# Mutational analysis of a minibinder against a response regulatory domain

Target, a response regulatory domain-containing protein from Verrucomicrobiota: MTKPLALVFYENLLPGSQIINRLTDLNYRVLSFHDSYLIEDQAEREKPLVVIADLTSRKTDVCAAIKKLKENPATQHVPVLAFTSQKNVELQTAAREAGATLVASDTVILDQLPQLLEQALHLD

Starting design, a 92-residue minibinder: PSAAERRAFERFFHSAFMDLGALMSRLLYADADGDADGLARVERDLRAWKRRYVPRFDAFPGFEERIEDLLEEMRELERYLRRAQRKARAAQ

The target site comprised a helical stretch from Leu13 to Asp25, strand residues Tyr10, Ser32 and Phe33, and neighboring loops carrying Glu11, Asn12, His34, Asp35, Arg58 and Lys59. The binder faced it with helices 1 and 3. All structures and binding effects reported here were computed, not measured. Each candidate was made from, and compared with, the working design, meaning the best one up to that point.

## Helix 3 and the area around target Leu13 and Leu14

Following E65D, the complex was predicted to be about equally stable. Neither glutamate nor the shorter aspartate at this helix 3 position made lasting contact with the target, and the mutation was not kept.

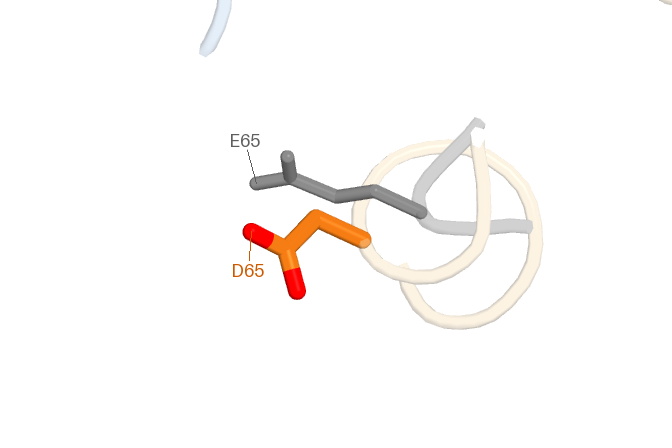
E65D, with no target residue near enough to draw; close-ups show the old side chain in gray, the new one in orange and target residues in blue. Here and below, any dashes link polar atoms that lie close in one sampled model; some don't hold up in repeat predictions, and the text doesn't count them.

For L20M, in helix 1, the computed effect on binding was neutral. Methionine lay against target Leu13 as leucine had, suggesting that either nonpolar side chain could cover it. Leu20 stayed.

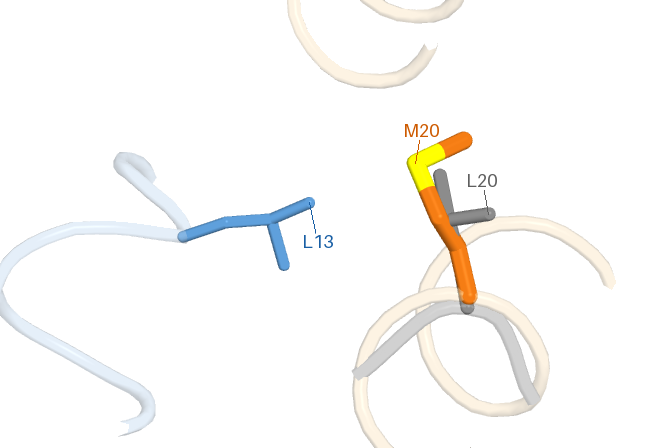
L20M beside target Leu13.

Relative to the working design, Y80L was predicted to bind far worse. Binder Tyr80, in helix 3, had rested against target Leu14, which leucine only grazed. The ring's reach and broad face probably mattered, and tyrosine was retained.

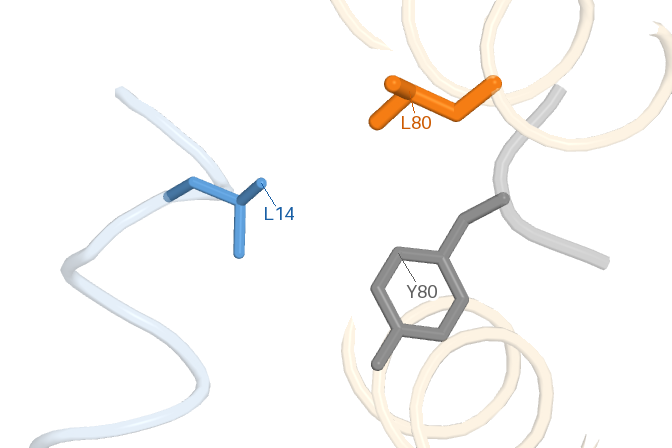
Y80L beside target Leu14.

## Helix 1 along the target's strand and helix

The M18E variant was expected to bind the target more strongly. Binder Met18 had only brushed target Ser32, whereas glutamate hydrogen-bonded to both Ser32 and His34, its carboxylate apparently suiting these polar side chains. Elsewhere, binder Glu65 gained a salt bridge to target Lys59, and binder Phe13 lost contact with His34. This candidate became the working design.

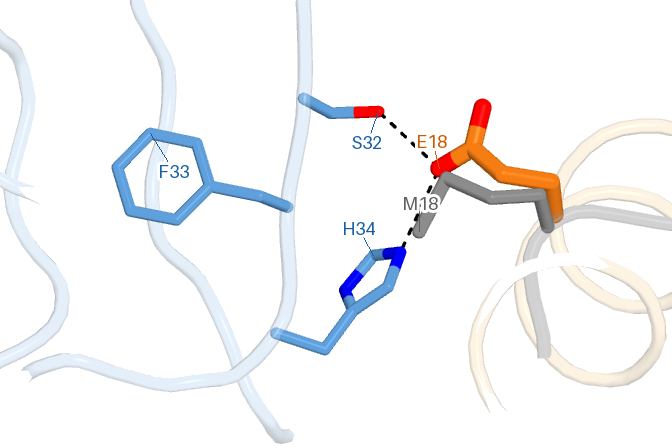
M18E with target Ser32, Phe33 and His34.

The Y29R variant's predicted affinity increased. In the working design, binder Tyr29 had leaned on target Asn21 and hydrogen-bonded to target Asp25. Arginine kept the Asn21 contact, hydrogen-bonded to that residue's backbone and formed a salt bridge with Asp25. A positive charge was plausibly a better partner for this acid than a neutral hydroxyl. The working design now carried M18E/Y29R.

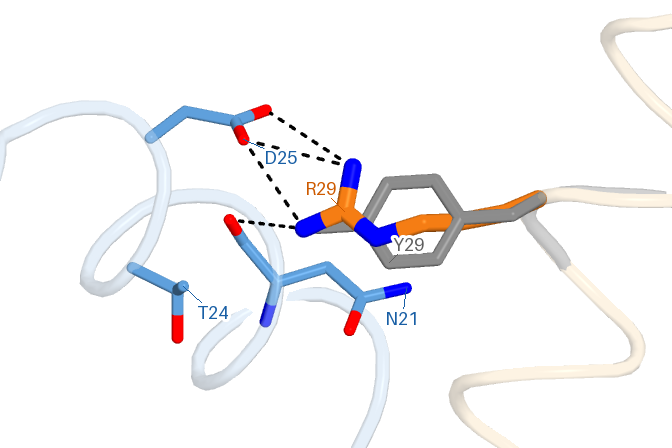
Y29R with target Asn21, Thr24 and Asp25.

L28Y greatly weakened modelled affinity and was discarded. Binder Leu28 had nestled against target Ser17 and Gln18, but tyrosine kept only Gln18. Binder Ser25 also lost its backbone hydrogen bond with target Asn21, and binder Arg29 lost its hold on the same residue. The bulkier ring may have disturbed the fit of this whole stretch of helix 1.

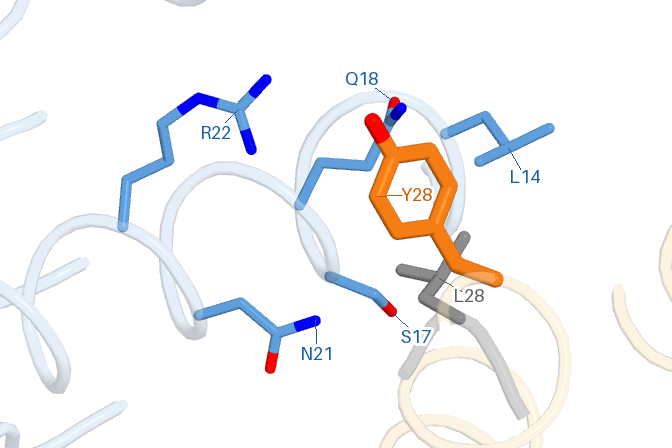
L28Y with target Leu14, Ser17, Gln18, Asn21 and Arg22.

## The target's loops and the middle of helix 1

Following F17I, the complex was predicted to be far less stable. Binder Phe17 had spanned target Tyr10, Glu11, Leu13 and His34, while isoleucine reached only His34. A short, branched side chain apparently could not fill the ring's space, despite being hydrophobic. A new contact between binder Glu73 and target Asn12 did not compensate, and Phe17 stayed.

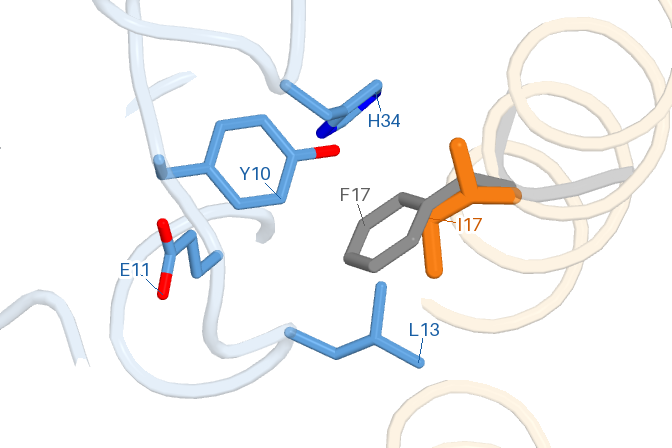
F17I among target Tyr10, Glu11, Leu13 and His34.

For E65R, the predicted result was neutral. Binder Glu65 now lay against target Lys59 and formed a salt bridge with it, whereas arginine made no persistent contact. That ion pair therefore seemed to contribute little, although glutamate was kept.

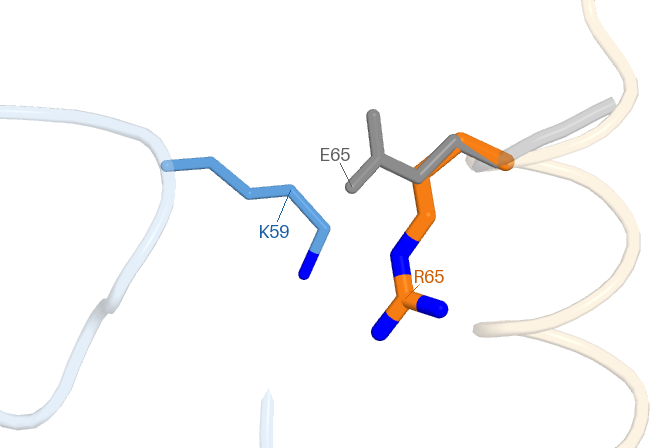
E65R near target Lys59.

Compared with the working design, F17N was expected to bind much more weakly and was rejected. Asparagine touched target His34 but gave up the ring's contacts with Tyr10, Glu11 and Leu13. Binder Glu18 also lost its hydrogen bonds to target Ser32 and His34, suggesting that the ring helped position its neighbor.

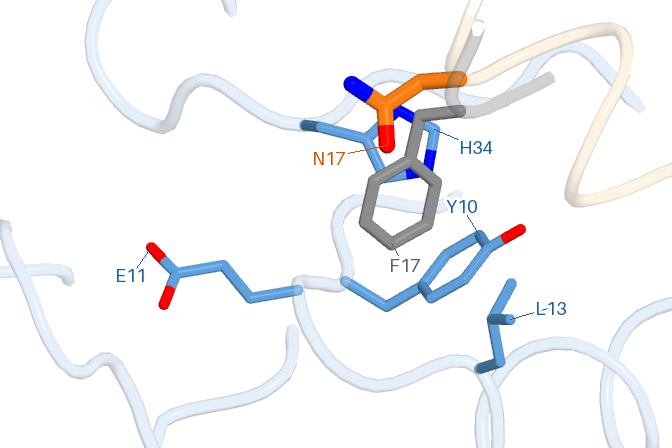
F17N among target Tyr10, Glu11, Leu13 and His34.

Overall, the E72Y variant was predicted to bind about as strongly as the working design and was not adopted. Tyrosine at this helix 3 position gave up the salt bridge to target Arg58 and found no stable partner. Meanwhile, binder Arg66 gained a hydrogen bond to the backbone of target His34, and binder Glu10 no longer sat near the similarly charged target Asp35. These changes may have offset the loss, or the bridge may have been worth little.

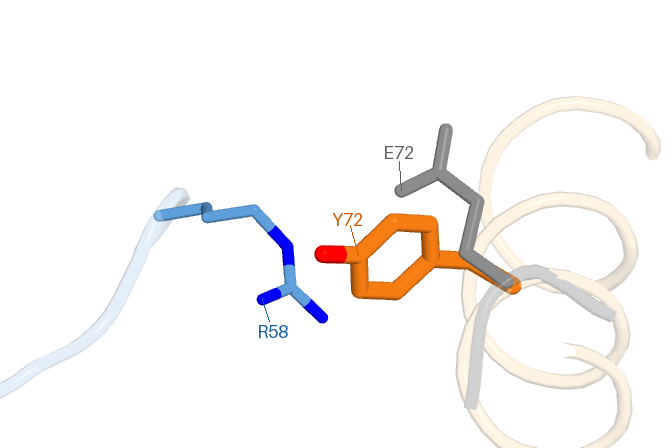
E72Y near target Arg58.

The S25L variant's computed affinity fell sharply. Binder Ser25 had hydrogen-bonded to target Asn21 through both side-chain and backbone interactions. Leucine lost these and lay against target Ser17 and Ile20 instead, while binder Arg66 came near the positive charge of target Lys59. Added nonpolar contact seemed a poor substitute for a small, hydrogen-bonding residue, and serine was retained.

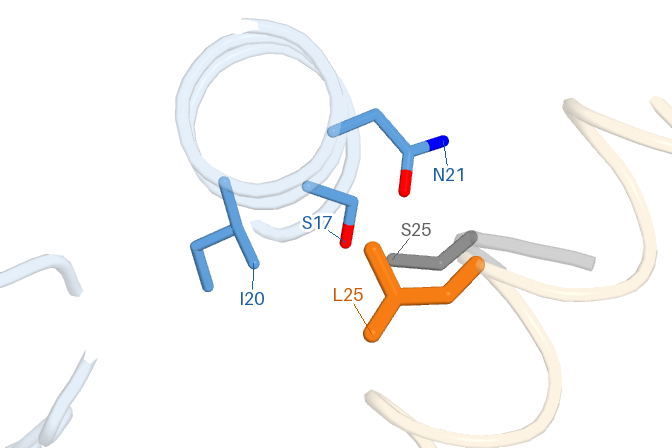
S25L with target Ser17, Ile20 and Asn21.

E18A weakened predicted affinity and was dropped. Alanine could not make glutamate's hydrogen bonds to target Ser32 and His34 and had no lasting contact of its own. Binder Phe13 regained its contact with His34, and binder Glu65 no longer lay against target Lys59. Since methionine had also been inferior here, glutamate's advantage probably came from its polar tip.

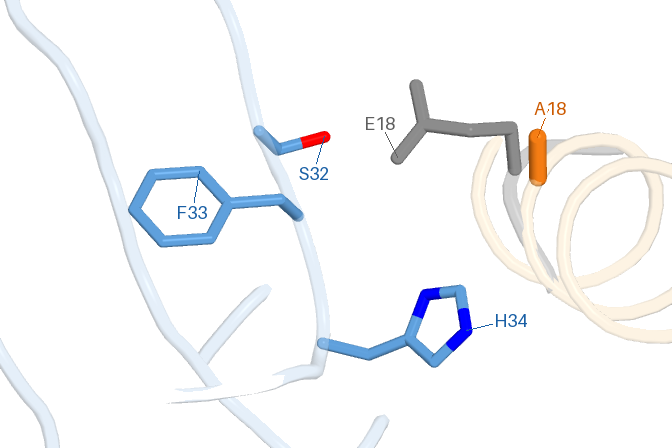
E18A with target Ser32, Phe33 and His34.

## Around target Leu13 and His34

Following L77Y, the modelled complex was less stable. Binder Leu77, in helix 3, had helped cover target Leu13, but tyrosine did not engage the target consistently. Binder Glu76 gained contact with target Leu14, which apparently did not make up for the lost cover. Leucine was kept.

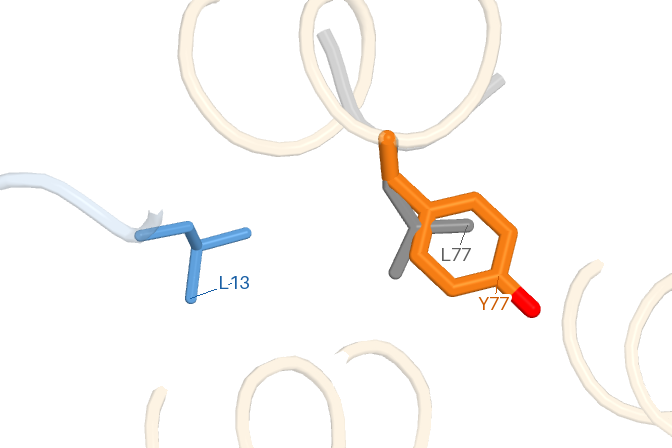
L77Y beside target Leu13.

For F17R, the predicted effect on binding was strongly unfavorable. Arginine stayed against target Glu11 and His34 and hydrogen-bonded to His34 and the Glu11 backbone, but it did not contact Tyr10 or Leu13. Binder Glu18 lost its bond to target Ser32, and binder Glu65 disengaged from target Lys59. Every replacement tried for Phe17 had lost Tyr10 and Leu13, which pointed to the ring's fit against them as the important feature. Phenylalanine remained.

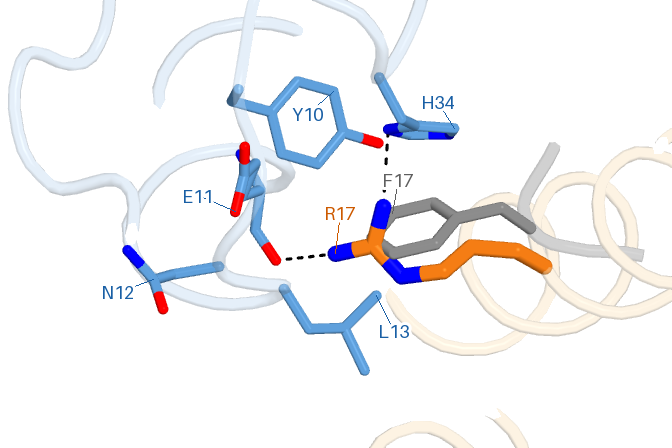
F17R among target Tyr10, Glu11, Asn12, Leu13 and His34.

Relative to the working design, H14L was predicted to bind far worse and was set aside. Binder His14, in helix 1, had only light contact with target Ser32, Phe33 and His34, and leucine merely skimmed His34. Such faint contacts did not explain the size of the effect. Binder Glu18 also lost its hydrogen bond to Ser32, so the histidine may have had a supporting role.

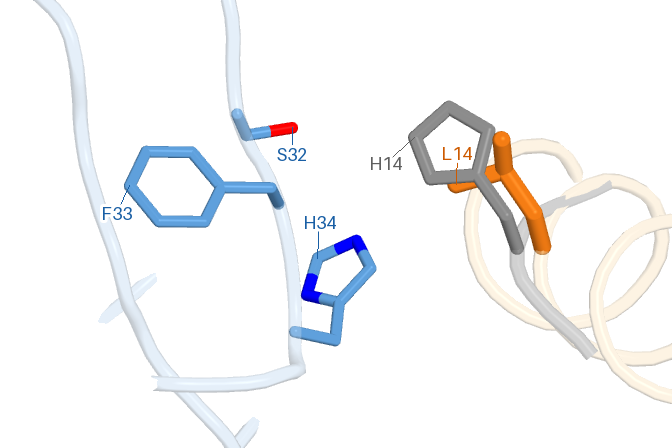
H14L with target Ser32, Phe33 and His34.

The L77F variant was expected to bind essentially no differently, and leucine stayed. Phenylalanine preserved the contact with target Leu13, showing that an aromatic ring could be accommodated in the model. Tyrosine's poorer result therefore probably arose from its hydroxyl, through added length or polarity.

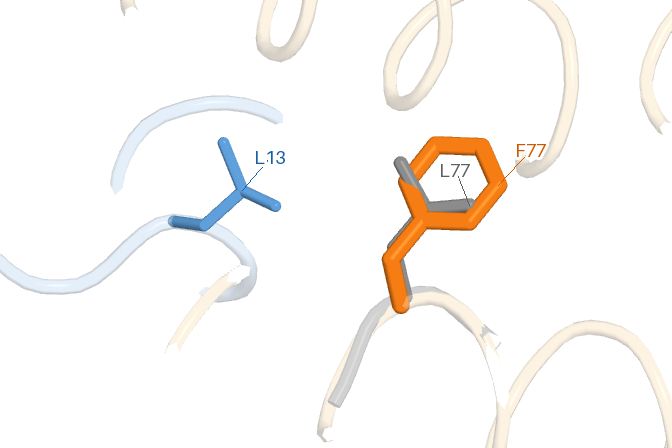
L77F beside target Leu13.

## Acidic positions in helices 1 and 3

The D19E variant's predicted affinity was maintained. Neither acid at this helix 1 position had a lasting target partner, so the extra methylene had little to affect. Aspartate was retained.

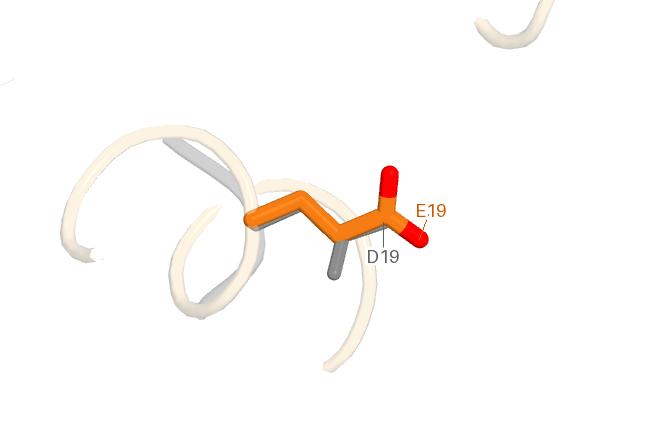
D19E, with no target residue near enough to draw.

E72K left computed affinity roughly as it was and was not carried forward. The salt bridge from binder Glu72 to target Arg58 gave way to neighboring positive charges. Together with E72Y, this tolerance of charge reversal suggested that the bridge was dispensable, perhaps because water screened it.

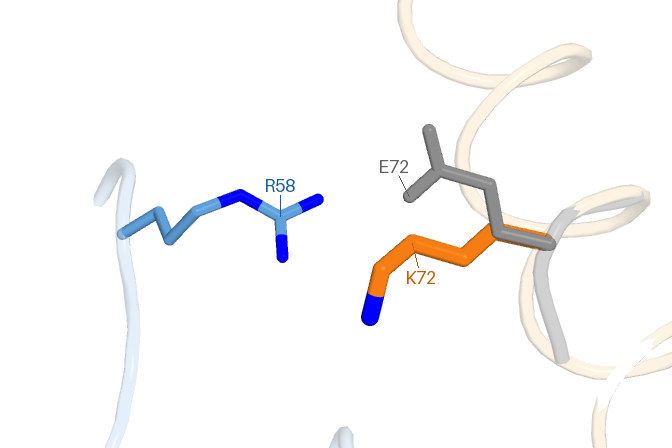
E72K near target Arg58.

Following E73A, the complex was predicted to be less stable. Binder Glu73 had both touched target Leu13 and hydrogen-bonded to its backbone, and alanine kept only the nonpolar contact. Binder Glu65 also lost its salt bridge to target Lys59, but that loss had been tolerated in E65R, making the missing backbone bond the likelier cause. Glu73 was kept.

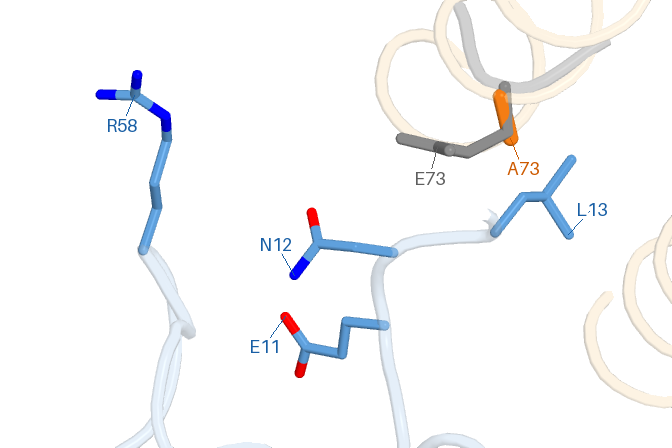
E73A with target Glu11, Asn12, Leu13 and Arg58.

## The resulting interface

The best design overall was M18E/Y29R. It was predicted to bind far better than the starting design, and its interface was modelled with confidence.

Final sequence: PSAAERRAFERFFHSAFEDLGALMSRLLRADADGDADGLARVERDLRAWKRRYVPRFDAFPGFEERIEDLLEEMRELERYLRRAQRKARAAQ

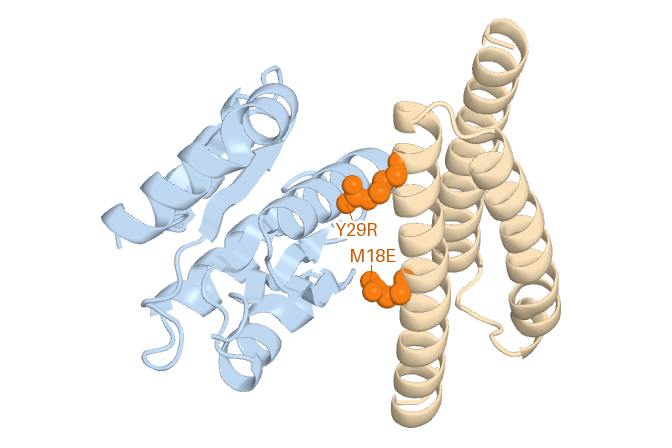
The final complex, with the target in pale blue, the binder in pale orange and the M18E/Y29R side chains as orange spheres.

## What the target favored

The predictions favored close nonpolar cover of target Leu13 and Leu14. On the binder, this meant phenylalanine at 17, reaching from Leu13 to Tyr10, Glu11 and His34, and tyrosine at 80 against Leu14. Position 20 accepted leucine or methionine, and position 77 leucine or phenylalanine. Binder Met24 also contacted both target leucines but was not varied. Leucine at 28 suited the surface formed by target Ser17 and Gln18.

Around this core, the predictions favored specific polar partners from the binder: Glu18 for target Ser32 and His34, Ser25 for Asn21, Arg29 for Asn21 and Asp25, and Glu73 for the Leu13 backbone. Binder His14 was also worth preserving despite its light contacts. The salt bridges from binder Glu65 and Glu72 to target Lys59 and Arg58 were individually dispensable, while those from binder Asp69 to the same residues went untested.

The predictions argued against replacing the rings at binder positions 17 and 80 with smaller side chains, or Phe17 with a polar one. They also disfavored tyrosine at 28 or 77, leucine at 14 or 25, and removal of the hydrogen-bonding carboxylates at 18 and 73.